Mutating a nanobody against a MxaD family protein

The target is a MxaD family protein from a Cellvibrionales bacterium, possibly a single domain of it. Its binding site is largely hydrophobic, formed by one face of a helix, several neighbouring loops and strand residues that include a glutamate.

Target sequence: MVELTVIRNISASIDTVWAVLDDYGNLSWIPGADNVEVIGEGVGMTRRLHMPGLDSPIDETLTAKDIAAKTFSYTIPKNAVIPFDDYNATVSVTGDGGSATVNWYCSFDQGDVPEADAKSMIEGSYTMMLDALADKLEA

Starting nanobody, 117 residues: QVQLVESGGGLVQAGDSLRLSCAASGRDLPPFFQGWFRQAPGKERERVASIASVERSKDYADSVKGRFTISRDNAKRTLYLQMNTLKPEDTAVYYCAAFYYHGPEYWGQGTQVTVSS

In silico complex, binder last:
């Protein structure tokens, strides 16, 4: 079992940062994430990612949201590029009126994948997403 | 930002082999998967081969199965395409690409492969 967290400070208000992340089905803030299908609404809704060269889409299903705490959680079923069981992620936004801290946590069972390789892959993805978020909001 | 640079293309005869290389530089974050694509004159770009980074599963277009092999050297940050038993139909510009989960996709500028009869 692997757990990891990527933390990013963003020079924007908590409400500004949360407003982007709270809109779960809208990934327009991520460059290159152009082929996203949204299924359902509210808790239980799915972001379905279609990636070039991949035969099957990747589903990310919202499992919990707490607007007051500014946190949400989601799961990703095991698939060919993320071959992990019990993948759960939780995103939270904290900080003060002038800056926000995004905490992107996940846990998963990496199976036969070496722990370092699994961590590096997911940390890289989270880092790129948070860099894109900061680029959008600090401009 | 990641830069991808292809090399190894050229003019060869039908039945020959070539090995393409794709060297990555810049930000060293592992992609979720990588692939080789090709575009022949007057045709759409098509997937030739792909490799998932952690499961290491490989997938090939039907037209190249048994003839082409994709591989990766993580230490050198280099993706390879071994192309055996080349045919004139394999003539195309070959591109490598790297795909990040919830991130940008990166493409090389391409390398020309020309196979004469």
């Amino acid at each position: 079992m692997v757990e990891l967290t990527v933390i990013r400070n963003i020079s924007a208000s908590i409400d500004t940062v949360w407003a982007v992340l709270d809109d779960y089905g809208n990934l327009s803030w991520i460059p290159g994430a152009d082929n996203v299908e949204v299924i359902g609404e509210g808790v239980g809704m799915t972001r379905r990612l279609h990636m070039p060269g991949l035969d099957s889409p990747i589903d990310e299903t919202l499992t919990a949201k707490d607007i007051a705490a500014k946190t949400f959680s989601y799961t990703i079923p095991k698939n060919a590029v993320i071959p992990f069981d019990d993948y759960n992620a939780t995103v939270s936004v904290t900080g003060d009126g002038g800056s926000a801290t995004v905490n992107w946590y996940c846990s998963f069972d990496q199976g036969d994948v070496p722990e370092a390789d699994a961590k590096s892959m997911i940390e890289g993805s989270y880092t790129m997403m948070l860099d894109a978020l900061a680029d959008k909001l600090e401009a | 930002q990641v830069q991808l640079v292809e090399s190894g293309g050229g003019l060869v005869q039908a039945g020959d082999s070539l090995r393409l290389s794709c060297a990555a530089s810049g930000r060293d974050l592992p992609p979720f998967f990588q692939g080789w694509f090709r575009q022949a004159p007057g045709k759409e770009r098509e997937r030739v081969a792909s490799i998932a980074s952690v499961e290491r599963s490989k997938d090939y277009a039907d037209s190249v199965k048994g003839r082409f092999t994709i591989s990766r050297d993580n230490a050198k940050r280099t993706l390879y395409l071994q192309m055996n038993t080349l045919k004139p139909e394999d003539t195309a510009v070959y591109y490598c690409a790297a795909f990040y989960y919830h991130g940008p996709e990166y493409w090389g500028q391409g390398t020309q492969v020309t196979v004469s009869s």

All structures and binding outcomes described here are computed, and none is measured. Residues are numbered sequentially along each chain, without an antibody numbering scheme. At the start, the binder's CDR1 lies along the target helix, CDR2 meets the loop around target Pro83, and CDR3 reaches target Glu60. Each step mutates the running best, and its mutations are carried forward only if predicted binding improves.

The first step, P104S in CDR3, leaves predicted binding about the same. The proline rests against target Met128, whereas serine hydrogen-bonds to the backbone of target Pro31, perhaps an even trade of packing for a polar contact.

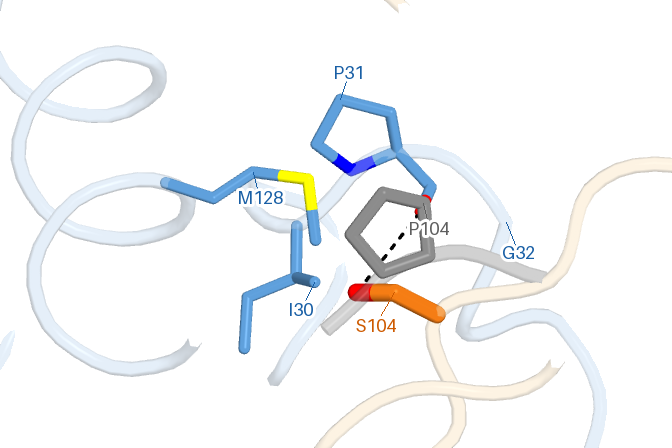
P104S near target Ile30, Pro31 and Met128, with the old binder overlaid on the new pose, the old side chain gray, the new one orange and target residues blue. Throughout, dashed lines are the polar contacts of just the one model drawn; the text counts only contacts that most of the models share.

S50Y in CDR2 brings neither a predicted gain nor a loss. Serine only grazes target Gly53, while tyrosine reaches target Leu54, and binder Arg47 adds a hydrogen bond and a salt bridge. These extra contacts do not explain the unchanged result.

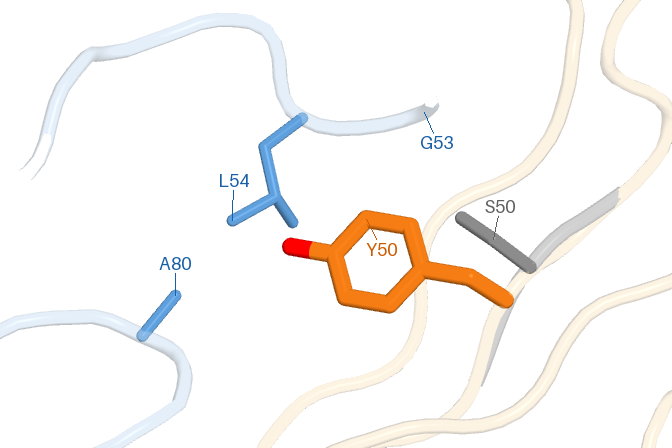
S50Y beside target Gly53, Leu54 and Ala80.

With V54I, also in CDR2, the design is expected to bind about as well as before. Both side chains touch target Pro83, Val113 and Met121, so the added carbon seems to find nothing new.

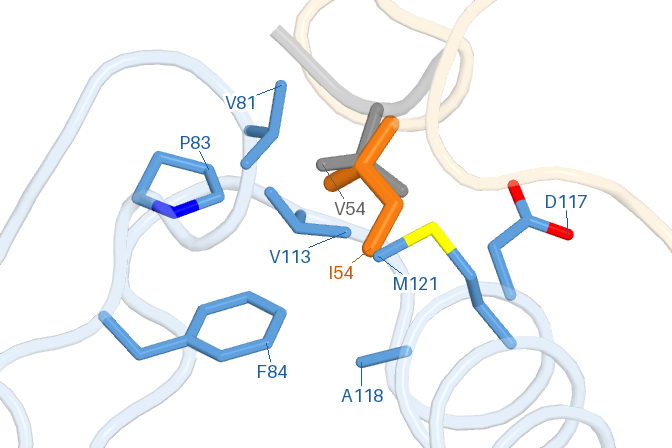
V54I among target Pro83, Val113 and Met121.

Y101W in CDR3 makes little difference to predicted binding. Tryptophan exchanges target Leu49 for Tyr87 but, like tyrosine, touches target Ile58, Ile76 and Ile82 and hydrogen-bonds to Glu60. One aromatic apparently stands in for the other.

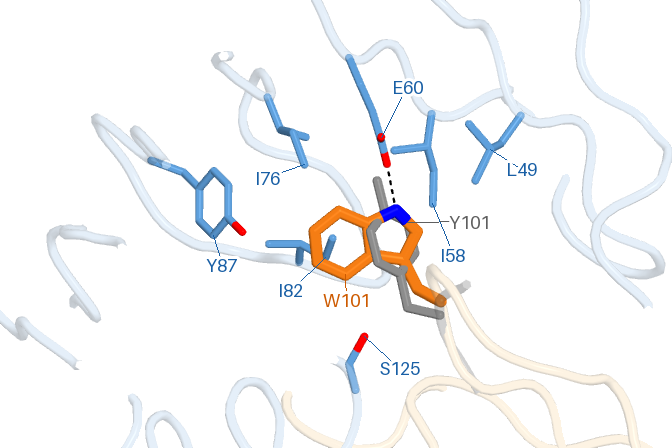
Y101W with target Glu60, Ile76, Ile82 and Tyr87.

Predicted binding also holds steady with Y101M. Methionine keeps the tyrosine's contacts with target Ile76 and Ile82 but loses the hydrogen bonds to Glu60 and Ser125, suggesting that hydrophobic contact can suffice here.

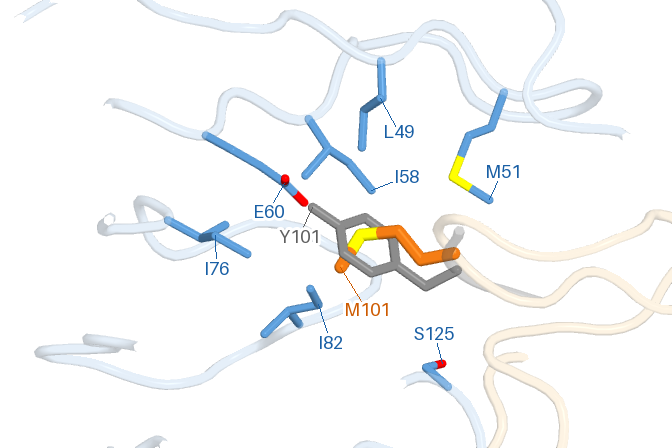
Y101M with target Glu60, Ile76 and Ile82.

Y101L is predicted to bind better and becomes the running best. Leucine gives up the tyrosine's bond to target Glu60, yet still touches target Ile58 and Ile82 and, unlike methionine, keeps the backbone hydrogen bond to Ser125. A compact, branched side chain may seat the binder better, as new contacts with target Gly32, Pro52 and Thr127 suggest.

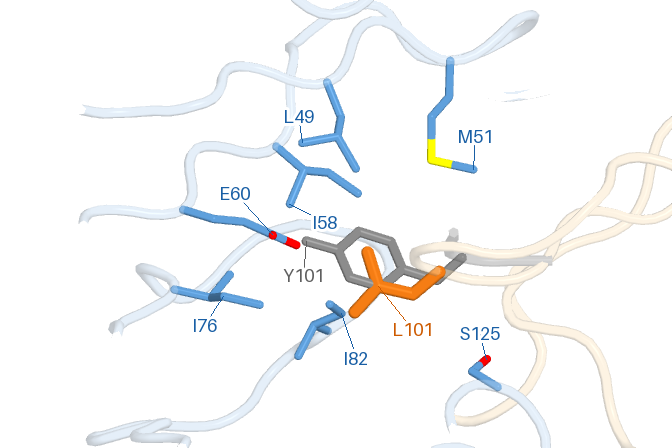
Y101L with target Ile58, Ile82 and Ser125.

R27E in CDR1 leaves predicted binding essentially level. Arginine forms a salt bridge with target Asp131, while glutamate finds no lasting partner. That charge pair therefore appears to contribute little.

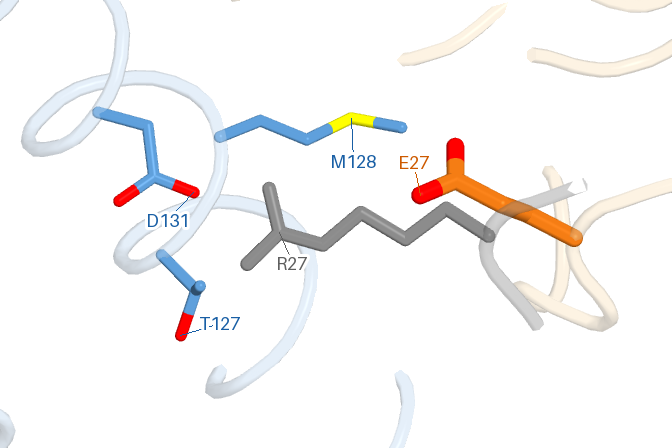
R27E near target Thr127, Met128 and Asp131.

Together, P30I and H102G give a predicted gain, and both are kept. Binder Ile30 touches target Ser120, as the proline did. Histidine had hydrogen-bonded to target Glu60 and leaned on Tyr74 and Met129, whereas glycine makes only glancing contact, and binder Pro104 now meets target Ile30 and Met129. Removing bulk may let CDR3 settle closer, but neither mutation is tested alone.

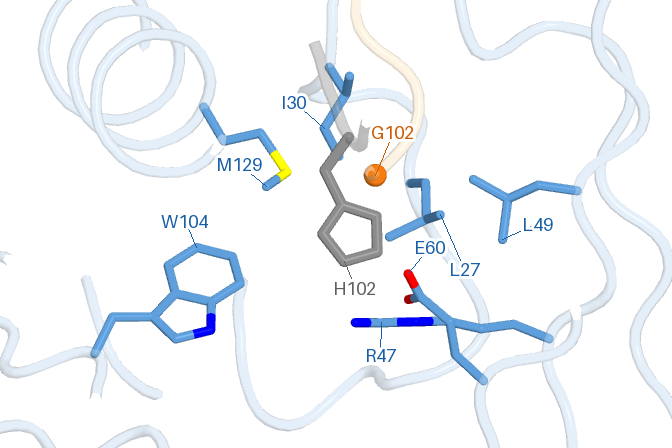
H102G among target Leu27, Ile30, Glu60 and Met129.

Predicted binding is stronger with L29V in CDR1, which joins the running best. Valine retains the leucine's contacts with target Gly124 and Met128 but no longer reaches Thr127. Glycine leaves the helix surface open to close approach, which plausibly suits a shorter side chain. Elsewhere, binder Arg47 gains a hydrogen bond to the backbone of target Gly53.

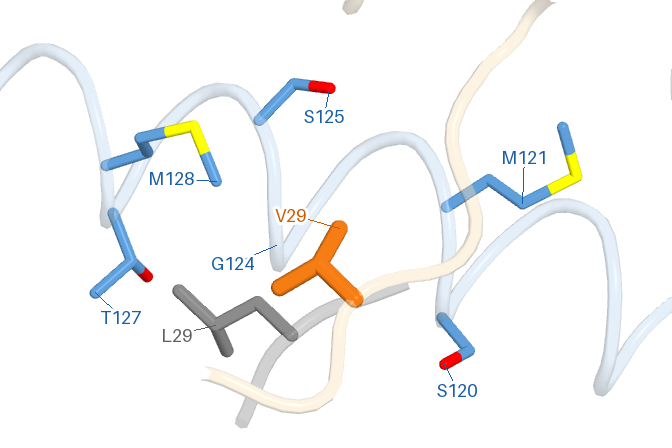
L29V facing target Gly124, Thr127 and Met128.

The pair V29S and E105V is expected to bind much like the running best. Serine keeps the contact with target Gly124 but loses Met128. Binder residue 105 still touches target Gly32 and bonds to Pro31 from backbone to backbone, an interaction that needs no particular side chain.

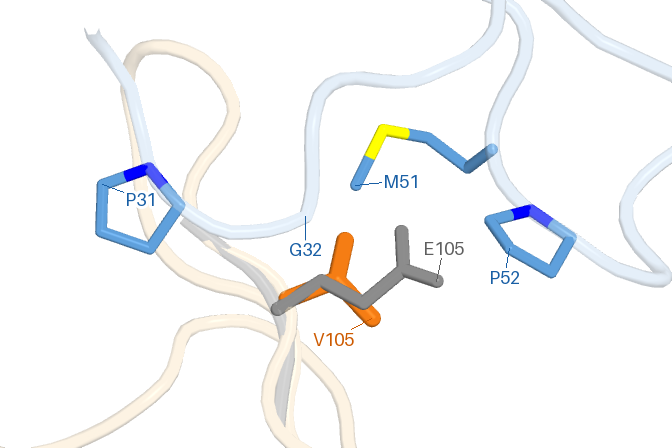
E105V beside target Pro31 and Gly32.

V29Q is expected to be a weaker binder, so valine stays. Glutamine touches target Gly124 and Met128 and, like the earlier leucine, extends to Thr127. Both longer side chains fare worse than valine, suggesting that length is a liability against this stretch of helix.

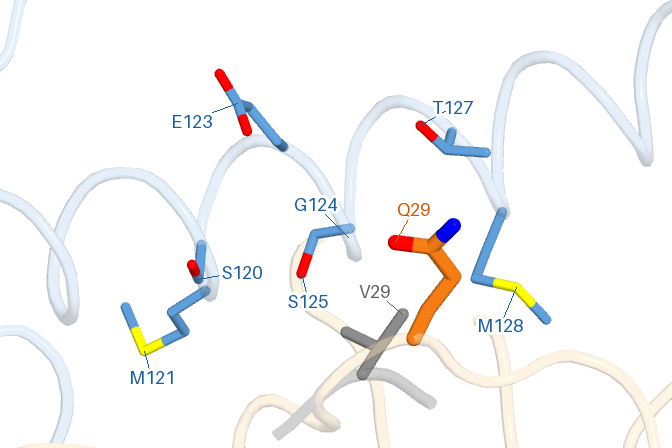
V29Q facing target Gly124, Thr127 and Met128.

F32A in CDR1 produces no clear change in predicted binding. Phenylalanine spans target Val81, Ile82, Met121 and Ile122, while alanine reaches only Val81. New contacts from binder Leu101 to target Ser125 and Tyr126 may compensate, though the tolerance is not fully explained.

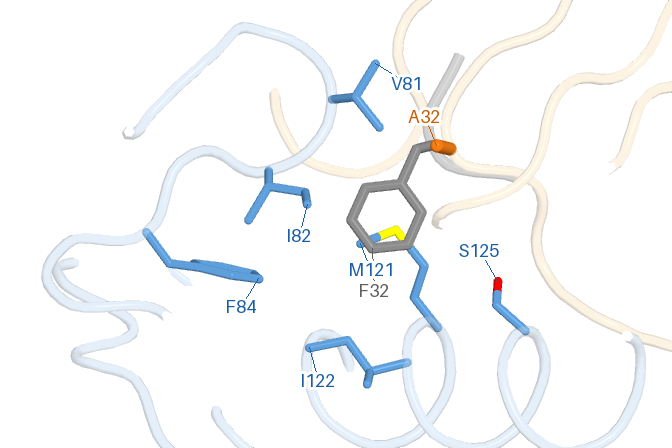
F32A with target Val81, Ile82, Met121 and Ile122.

Combining R27M with G102S gives a predicted loss, and both are dropped. Methionine forfeits the salt bridge to target Asp131 and only brushes Met128. Serine, where glycine had scarcely any contact, hydrogen-bonds to target Glu60 and touches Met129. The earlier tolerance of R27E hints that crowding at binder position 102 is responsible, but this step cannot separate the two.

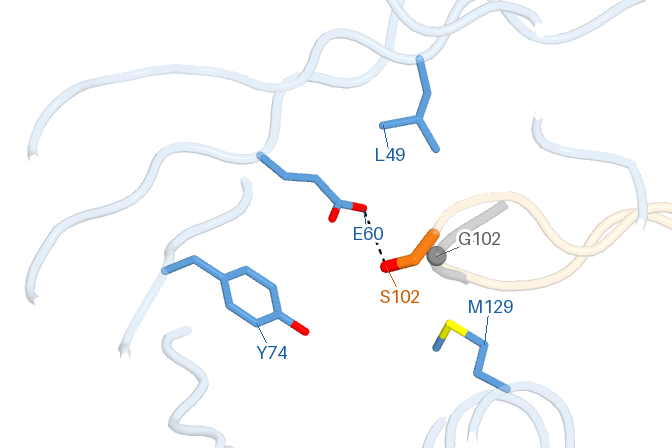
G102S with target Leu49, Glu60, Tyr74 and Met129.

P104E is predicted to bind about as well as the running best. Glutamate keeps the proline's contacts with target Ile30 and Met128 and swaps Met129 for Pro31. Its aliphatic stem may supply comparable packing.

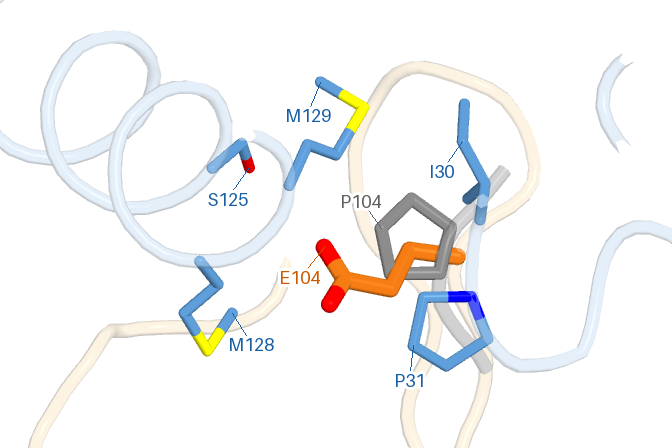
P104E near target Ile30, Pro31, Met128 and Met129.

With G103A in CDR3, predicted binding is weaker, and glycine is retained. Glycine skims the target loop from Ile30 to Ala33. Alanine instead presses on target Met128, while binder Leu101 and Pro104 lose contact with target Ile122 and Met129, respectively. Even a methyl group may disturb the fit or the backbone shape here.

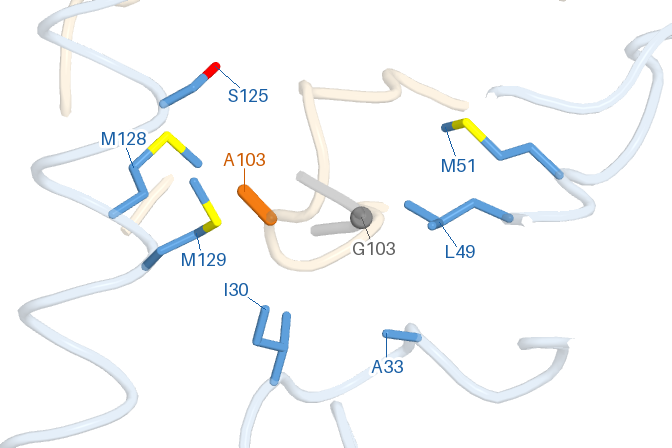
G103A among target Ile30, Ala33 and Met128.

P104L is expected to be a stronger binder and is carried forward. Leucine holds the proline's contacts with target Ile30, Met128 and Met129 and adds Pro31, while binder Gly103 gains a backbone-to-backbone hydrogen bond with target Ala33. Leucine probably covers this hydrophobic patch more fully than proline, serine or glutamate.

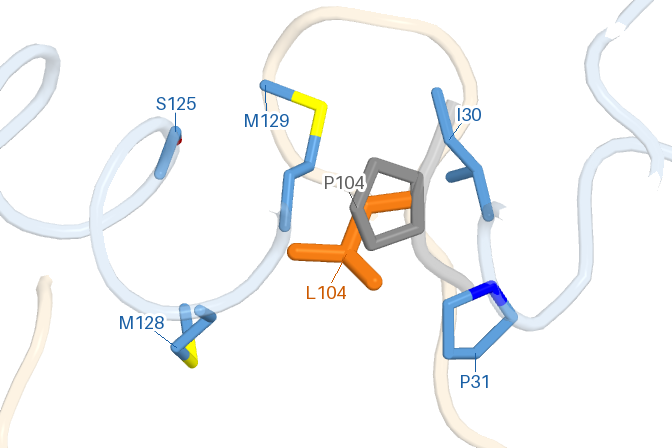
P104L near target Ile30, Pro31, Met128 and Met129.

S53N in CDR2 leaves predicted binding about where it was and is not kept. Serine lightly touches target Met121 and asparagine has no stable contact, as might be expected at the edge of an interface.

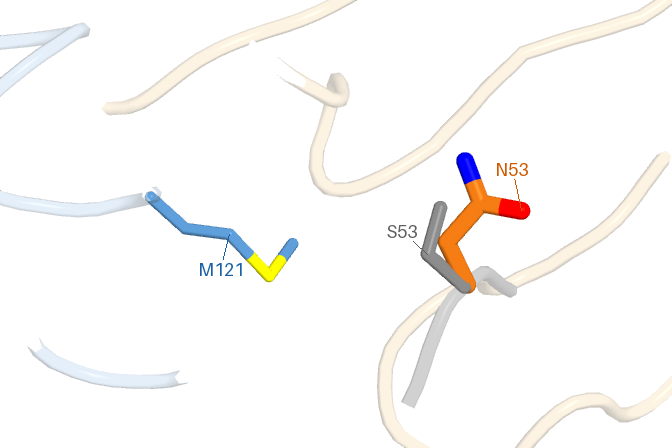
S53N near target Met121.

The best design overall carries L29V, P30I, Y101L, H102G and P104L. It is predicted to bind far better than the starting nanobody, and its interface is modelled with confidence.

Final sequence: QVQLVESGGGLVQAGDSLRLSCAASGRDVIPFFQGWFRQAPGKERERVASIASVERSKDYADSVKGRFTISRDNAKRTLYLQMNTLKPEDTAVYYCAAFYLGGLEYWGQGTQVTVSS

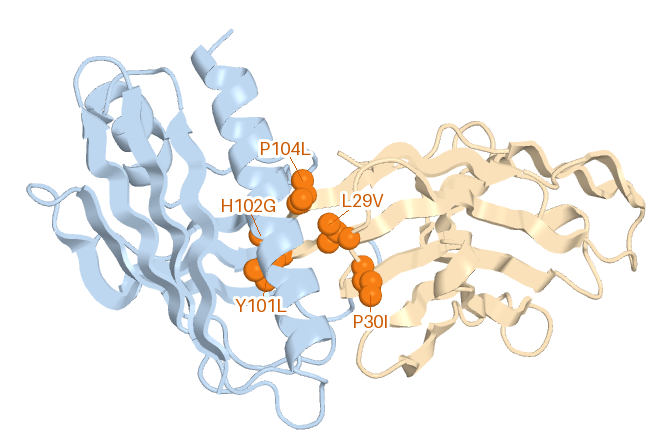
The whole final complex, with the target pale blue, the binder pale orange and side chains that differ from the start as orange spheres.

Against this target, the predictions favor a CDR3 with two leucines flanking two glycines. Binder Leu101 sits among target Ile82, Tyr87, Ile122 and Tyr126, and binder Leu104 links target Ile30 and Pro31 to Met128 and Met129. Glycine is preferred at binder position 103 and probably at 102, which changes only in paired mutations. The backbone of this loop supplies hydrogen bonds to target Pro31, Ala33 and Ser125. In CDR1, position 29 does best with a short side chain such as valine opposite target Gly124, while the separate contribution of binder Ile30 remains unknown.

The predictions disfavor long side chains at binder position 29 and added bulk at 103, and possibly at 102. They show little dependence on hydrogen bonds to target Glu60, the salt bridge to target Asp131 or the ring of binder Phe32, and no benefit from the larger residues tried in CDR2. What they favor is close hydrophobic fit, with enough room for the two backbones to meet.